The target was a ubiquitin-like domain-containing protein from Percomorphaceae.

Target sequence: MKSPERGKTNLRVGVSKQLSCYKNPLHAHIFENSTEEILLSTTSFIQVALMEITITMLNGSCVTLTVNPGDTVASLKGLIQRQMNVPPQCQKLTICNGQVKILTDNSKPLSYYGLVSGSKVSLLVVEPVNIQVFLKNEKGQTSTYDIDPDETVQGFKSKVYSRERIPVDQQRLIYQGKEMMNGKLTDYGVEALGTIYLTLRLRGG

Starting minibinder sequence: DEELIEELREFFRDLLRAVRRSGKPELYELMREKGEIVEALAREGRITRREAESFKRQAFRAVREALQ

Backbone model:
Amino acid sequence: MKSPERGKTNLRVGVSKQLSCYKNPLHAHIFENSTEEILLSTTSFIQVALMEITITMLNGSCVTLTVNPGDTVASLKGLIQRQMNVPPQCQKLTICNGQVKILTDNSKPLSYYGLVSGSKVSLLVVEPVNIQVFLKNEKGQTSTYDIDPDETVQGFKSKVYSRERIPVDQQRLIYQGKEMMNGKLTDYGVEALGTIYLTLRLRGG
Amino acid sequence: DEELIEELREFFRDLLRAVRRSGKPELYELMREKGEIVEALAREGRITRREAESFKRQAFRAVREALQ
């Protein structure tokens, strides 16, 4: 059965698709009726709410997106991910309205940054920031690891296993006197050029 | 970082000269516009040197590919 649900899902999907169609030429479908609708009809209410913006990249690629001024920066970054295949964490978005503004707060609406229909948004693609940390074993040997700032303790132990061949369950990682067990390395204060100490859990001893 | 800002200015100036010789005005305007944005971000301390180097490589690659 593929019939769409009549009550809710179908209405929402239909509304979304109709919304993108509208600048109604006659325009006049003007009073449309229900609430978020200041005149939600298919057409007029949605025209009031929507704007078109253009995203451009250094490589000359561009795309025009239809968005709501109340959409968040996070929502826009999700749309860009889907349309241009750039992960949100690799997106630095800017606009230039006399001054360059970076869309830094993912929770803010686009209108907070002054986006209007016709705005041009520059997408600068950044590589994920990696930090370098040191791992020092009980023999005093030091190894260097490049980690993502969001690296988890378990993910780091897996990297240590891959390189040092020490099973994850035998690894005890200590930073500034505190054993790291769960969560992110940064939850324990690990920062660039920090030293993590590796000791081994004893077996049979 | 005034050194980074001057490096970016010099890079994009040289890049734009090369693009001008190619006779591709849309590419020229794109590179000019993006260069101004990257420089502004550097003046405001909103990009790192590593990011700036990445942007320079991206711009160079885009120009190289467009001139093929």
């Amino acid at each position: 059965m593929k019939s769409p649900e009549r009550g809710k899902t179908n209405l929402r999907v239909g509304v979304s698709k109709q919304l993108s169609c509208y600048k109604n030429p006659l325009h006049a479908h003007i009073f449309e009726n229900s609430t978020e609708e200041i005149l939600l009809s298919t057409t007029s209410f949605i025209q009031v709410a929507l704007m078109e913006i253009t995203i451009t990249m250094l490589n000359g690629s561009c795309v025009t997106l239809t968005v709501n001024p109340g959409d968040t920066v996070a929502s826009l970054k999700g749309l860009i991910q889907r349309q241009m295949n750039v992960p949100p964490q690799c997106q630095k978005l800017t606009i230039c309205n006399g001054q360059v503004k970076i869309l830094t707060d993912n929770s803010k609406p686009l209108s907070y940054y002054g986006l209007v229909s016709g705005s041009k948004v520059s997408l600068l693609v950044v590589e994920p920031v990696n930090i370098q940390v040191f791992l020092k074993n009980e023999k005093g040997q030091t190894s260097t690891y490049d980690i993502d700032p969001d690296e988890t303790v378990q993910g780091f132990k897996s990297k240590v296993y891959s390189r040092e061949r020490i099973p994850v369950d035998q690894q005890r990682l200590i930073y500034q006197g505190k054993e790291m067990m769960n969560g992110k390395l940064t939850d324990y204060g690990v920062e660039a050029l920090g030293t993590i100490y590796l000791t081994l859990r004893l077996r049979g001893g | 970082d005034e050194e980074l800002i001057e490096e970016l200015r010099e890079f994009f100036r040289d890049l734009l000269r090369a693009v001008r010789r190619s006779g591709k005005p849309e590419l020229y305007e794109l590179m000019r516009e993006k260069g101004e944005i990257v420089e502004a971000l550097a003046r405001e301390g909103r990009i790192t040197r590593r990011e700036a180097e990445s942007f320079k490589r991206q711009a160079f690659r885009a120009v190289r590919e467009a001139l093929q």

All structures and binding effects described here were computed, and none was measured.

Histidine in place of the binder's Gln58 was predicted to make it bind far worse. The glutamine, in helix 3, had rested against target Leu58 and hydrogen-bonded to the backbone of target Val125. The variant could not be placed reliably on the target, perhaps because a rigid ring fitted poorly where a flexible amide had been.

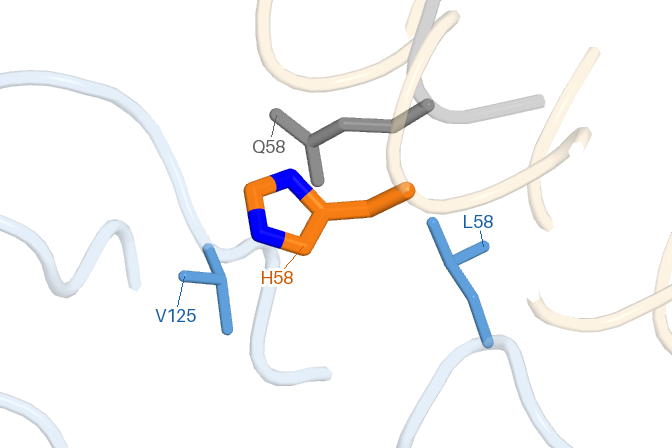
Histidine in place of Gln58 beside target Leu58 and Val125, with the old side chain gray, the new one orange and target residues blue. Dashes in these pictures mark polar contacts in a single prediction; only those that persist from model to model count as bonds in the text.

For the design with histidine in place of Leu30, binding was expected to be stronger than the starting binder's. This helix 2 leucine had only grazed the target loop around Leu58, whereas histidine hydrogen-bonded to that residue's backbone. A polar ring probably suited the exposed backbone better than a hydrocarbon did. This design became the parent sequence.

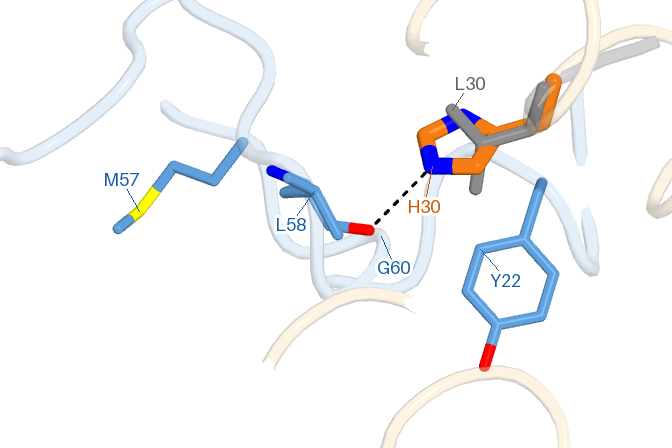
Histidine in place of Leu30, with target Tyr22, Met57, Leu58 and Gly60.

With proline in place of Ser54, the modelled association deteriorated sharply. The serine had made only slight contact with target Glu127, so there was little to lose directly. Proline lacks a backbone amide hydrogen and may have distorted helix 3, leaving no dependable binding pose.

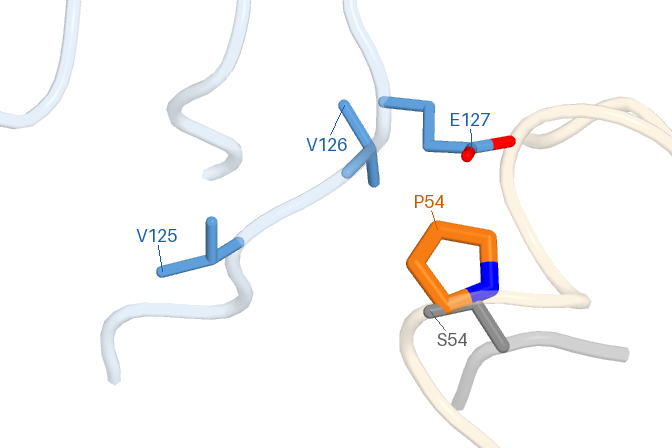
Proline in place of Ser54, with target Val125, Val126 and Glu127.

Asparagine in place of Glu33, arginine in place of Lys34 and asparagine in place of Arg50 sent predicted binding steeply downward. Glu33 had formed a salt bridge with target Lys120, and Lys34 had hydrogen-bonded to target Thr56 and Ser122, while Arg50 had no stable partner. No convincing complex emerged, and the loss could not be assigned to one swap.

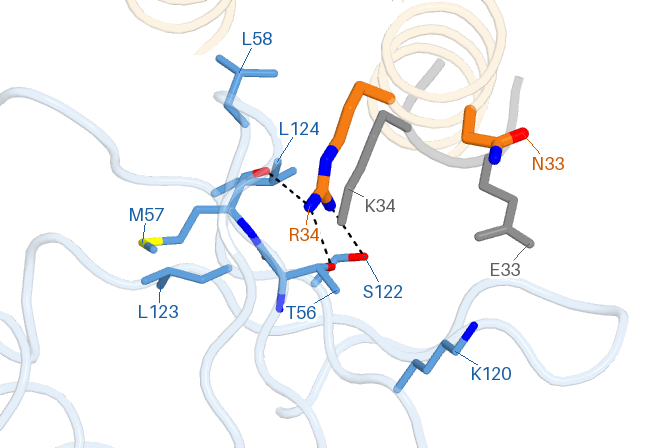
Asparagine in place of Glu33 and arginine in place of Lys34, with target residues including Thr56, Lys120 and Ser122.

Arginine in place of Glu51 made the binder a far poorer predicted partner. The glutamate, in helix 3, had lain against target Val126, and the variant's position on the target was uncertain. Reversing the charge near target Lys92 may have introduced repulsion.

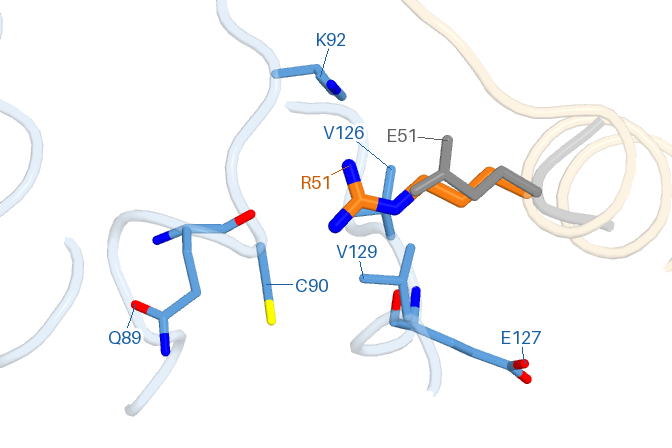
Arginine in place of Glu51, with target residues including Lys92, Val126 and Glu127.

For arginine in place of Phe55, expected binding was much weaker than the parent sequence's. The helix 3 ring had covered a hydrophobic patch formed by target Leu58, Leu124 and Val126. A charged group was probably costly to bury there, and no reliable pose was found.

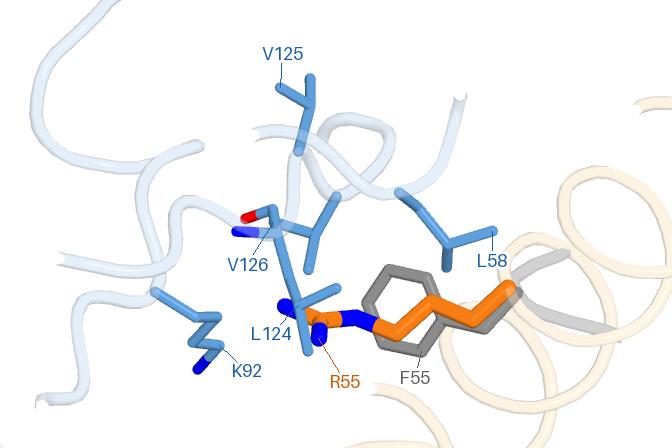
Arginine in place of Phe55, with target residues including Leu58, Leu124 and Val126.

With valine in place of Glu26, tyrosine in place of Lys34 and tyrosine in place of Phe55, the computed association worsened greatly. Glu26 had made no lasting contact, but the other swaps altered the hydrogen-bonding lysine and added a hydroxyl at the hydrophobic patch. Without a trustworthy pose, their effects could not be separated.

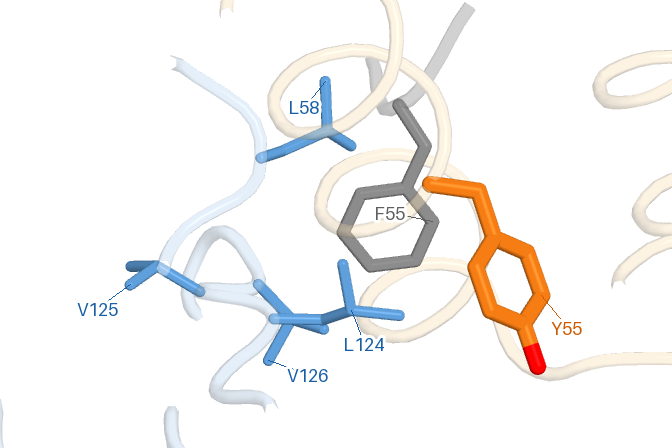
Tyrosine in place of Phe55, with target Leu58, Leu124, Val125 and Val126.

Lysine in place of Phe55 brought a large fall in predicted binding. The design had no settled position on the target. In this parent sequence, a flexible, charged chain apparently could not replace the ring's broad nonpolar surface.

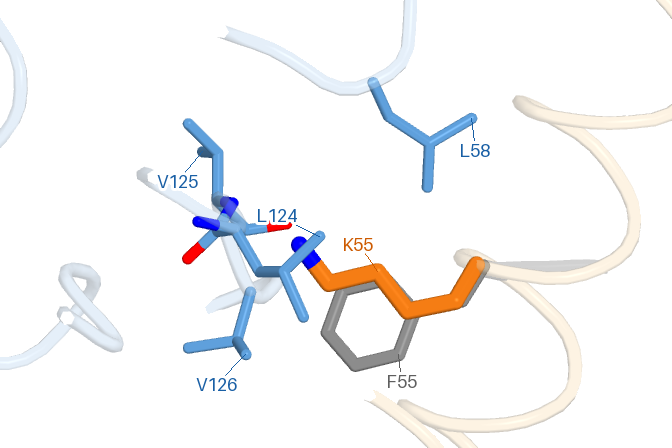
Lysine in place of Phe55, with target Leu58, Leu124, Val125 and Val126.

Leucine in place of Glu26, lysine in place of Glu33 and histidine in place of Phe55 were together predicted to make the binder bind far worse. The former salt bridge partner of target Lys120 now shared its charge, and the ring at the hydrophobic patch was smaller and more polar. Either could have contributed to the lack of a credible complex.

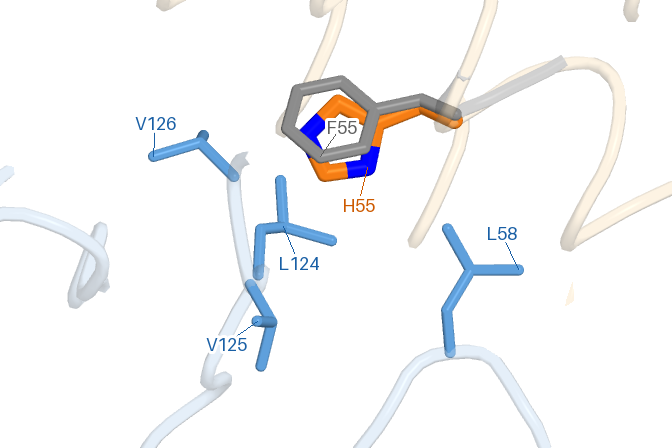
Histidine in place of Phe55, with target Leu58, Leu124, Val125 and Val126.

For alanine in place of Arg32, lysine in place of Phe55 and glutamate in place of Gln58, binding was expected to fall far below the parent sequence's. Arg32 had no steady partner, whereas the other two residues had both touched target Leu58. The pose was again unresolved, and the lysine alone had already produced a large loss.

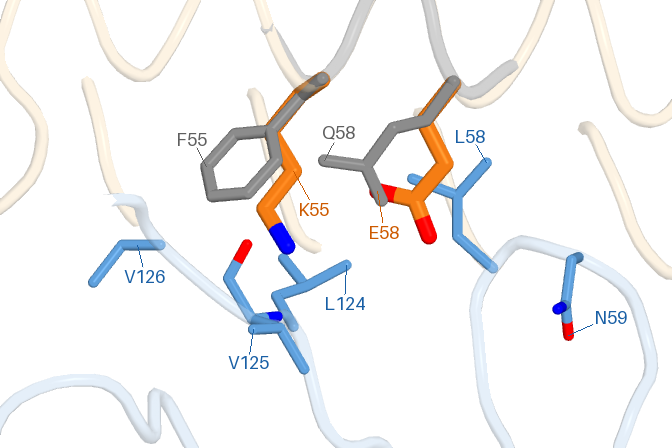
Lysine in place of Phe55 and glutamate in place of Gln58, with target residues including Leu58, Asn59 and Leu124.

With leucine in place of Ala62, the modelled association weakened. Leucine kept the alanine's contact with target Asn59 and also reached target Leu58. However, binder Phe55 left target Val126, binder Gln58 left target Leu58, and the salt bridge to target Lys120 disappeared. The added bulk near the end of helix 3 may have shifted the binder.

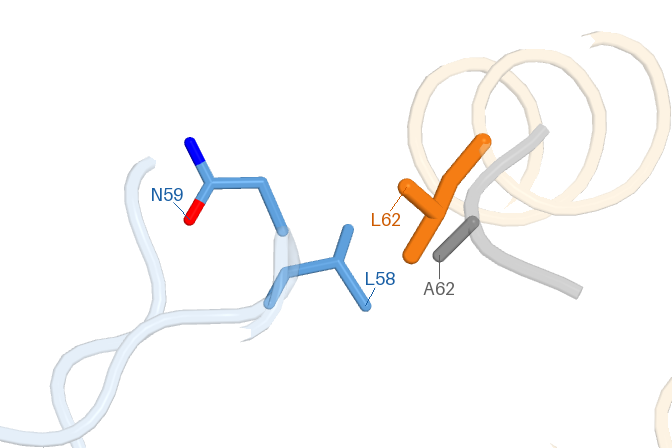
Leucine in place of Ala62, with target Leu58 and Asn59.

Glutamate in place of Arg46 moved predicted binding sharply upward. This loop position kept its backbone hydrogen bond to target Lys92 and its contact with Thr104, and now also touched Ile102. Replacing a positive charge with a negative one beside the lysine was the likely benefit. Binder Arg61 gained a salt bridge to target Glu127, while binder Glu33 lost its own to Lys120. The swap was carried into the parent sequence.

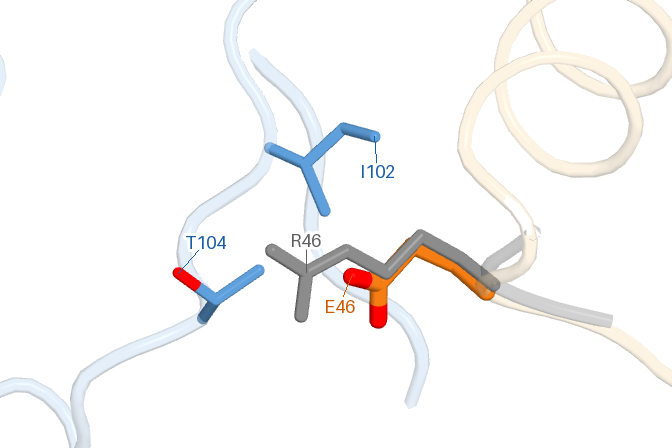
Glutamate in place of Arg46, with target Ile102 and Thr104.

Leucine in place of Glu51 was predicted to make the binder bind worse. Both residues touched target Val126, and other contacts were traded in both directions, so contacts did not clearly explain the result. Together with the earlier arginine, it suggested that the negative charge mattered.

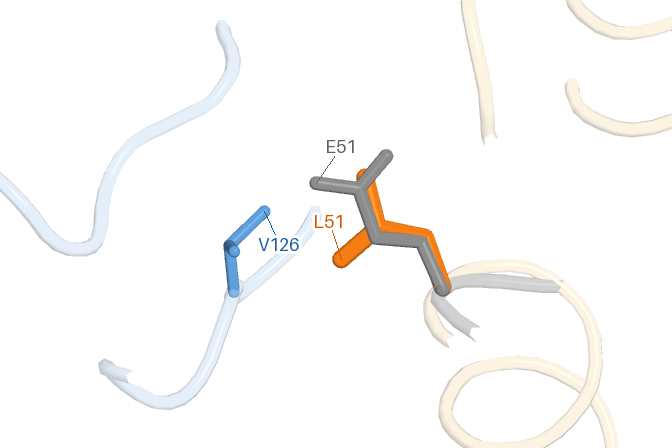
Leucine in place of Glu51, with target Val126.

For leucine in place of Glu33, isoleucine in place of Leu41 and tyrosine in place of Arg50, expected binding was on par with the parent sequence's. Position 33 still only brushed target Cys96, and isoleucine added target Thr94 to the existing Ile102 contact. Tyrosine lay against target Val126 and Val129 and hydrogen-bonded to the latter's backbone. The extra contacts brought no net gain, and the swaps were not kept.

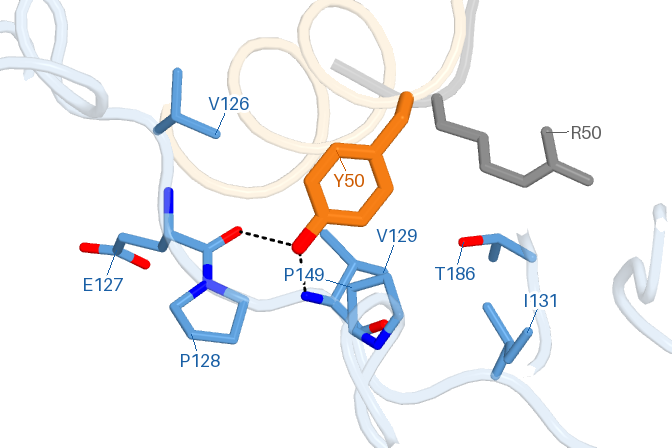
Tyrosine in place of Arg50, with target residues including Val126, Glu127 and Val129.

With arginine in place of Glu10, isoleucine in place of Val38 and arginine in place of Ser54, the computed association improved. Arg10, in helix 1, stayed clear of the interface. Ile38 settled against target Leu124, which valine had scarcely reached, and Arg54 formed a salt bridge with target Glu127 as binder Arg61 lost its own. Binder Glu46 and Glu33 paired with target Lys92 and Lys120, respectively. No swap could be credited alone, and all three entered the parent sequence.

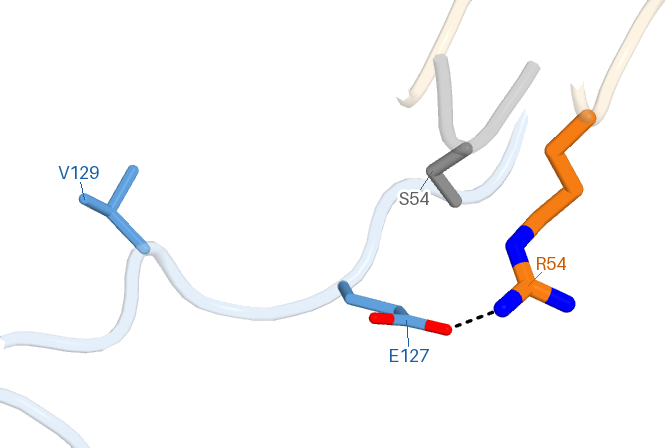
Arginine in place of Ser54, with target Glu127 and Val129.

Tyrosine in place of Lys34 left predicted binding about level. It kept the hydrogen bonds to target Thr56, lost the one to Ser122, and gained others to the backbone of Met57 and Leu123, with its ring reaching Leu124. A long side chain with a polar tip apparently sufficed here without a charge. The parent sequence kept its lysine.

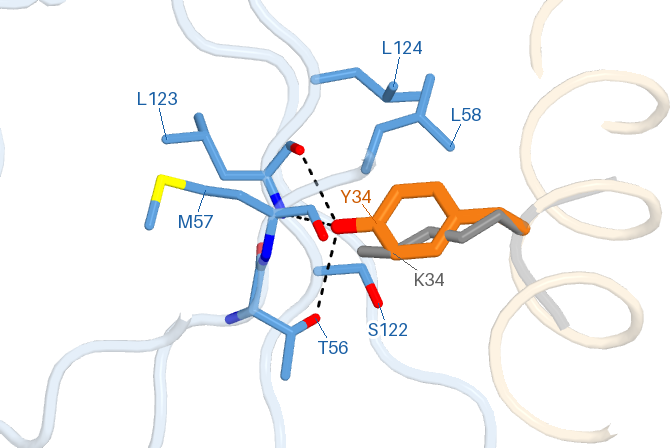
Tyrosine in place of Lys34, with target Thr56, Met57, Leu58, Ser122, Leu123 and Leu124.

Arginine in place of His30, tyrosine in place of Leu41 and histidine in place of Glu51 were predicted to make the binder bind worse. Arginine kept the hydrogen bond to the target's Leu58 backbone but lost that to Met57. Tyrosine added hydrogen bonds to target Leu93 and Thr94, and histidine added one to the target's Glu127 backbone. Binder Phe55 lost contact with target Leu58, and the charge at position 51 was gone, either of which may have outweighed the gains.

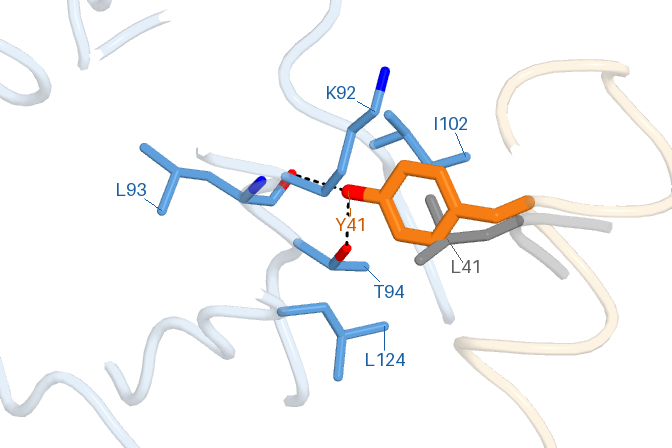
Tyrosine in place of Leu41, with target Lys92, Leu93, Thr94, Ile102 and Leu124.

For methionine in place of Glu36, lysine in place of Phe55 and isoleucine in place of Ala62, expected binding roughly matched the parent sequence's. Lysine gave up the ring's contacts with target Leu58 and Val126, but stayed against Leu124 and hydrogen-bonded to the Val125 backbone. Methionine rested on target Val100, and isoleucine reached target Leu58. These contacts, or the improved parent sequence, may explain why lysine was now tolerated. The swaps were not retained.

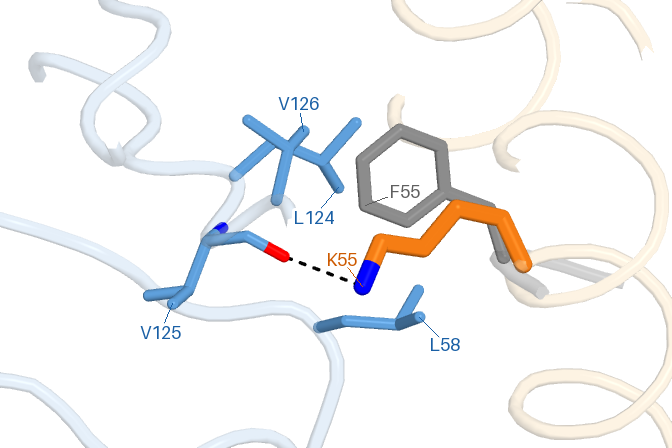
Lysine in place of Phe55, with target Leu58, Leu124, Val125 and Val126.

The best design carried Arg10, His30, Ile38, Glu46 and Arg54. It had a confidently modelled interface and was predicted to bind far better than the starting binder.

Final sequence: DEELIEELRRFFRDLLRAVRRSGKPELYEHMREKGEIIEALAREGEITRREAERFKRQAFRAVREALQ

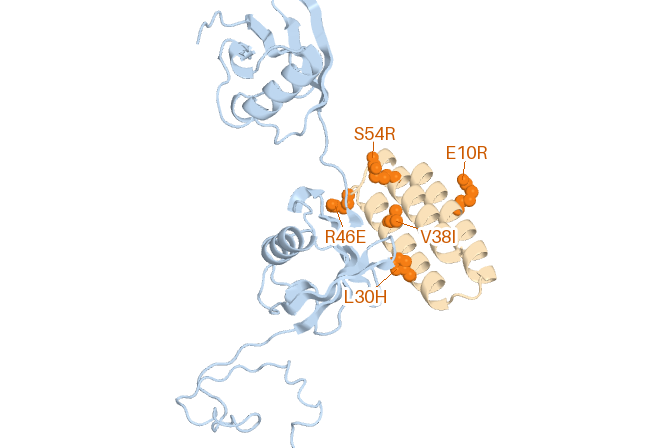
The final complex, with the target pale blue, the binder pale orange and side chains that differ from the start as orange spheres.

Overall, the predictions favored nonpolar cover for target Leu58, Leu124 and Val126, supplied by binder Phe55 with Ile38 alongside, and for target Ile102, supplied by binder Leu41. Around this core they favored hydrogen-bonding side chains: histidine at binder position 30 for the target's loop backbone, and lysine or tyrosine at 34 for target Thr56. Complementary charges completed the interface, most clearly binder Glu46 beside target Lys92, with binder Arg54 facing target Glu127 in the best design. The predictions also favored keeping binder Glu51, Gln58 and Ala62. They argued against proline within helix 3, positive charge at 46 or 51, and a lone swap of Phe55 for a charged residue. Additional contacts did not by themselves improve predicted binding.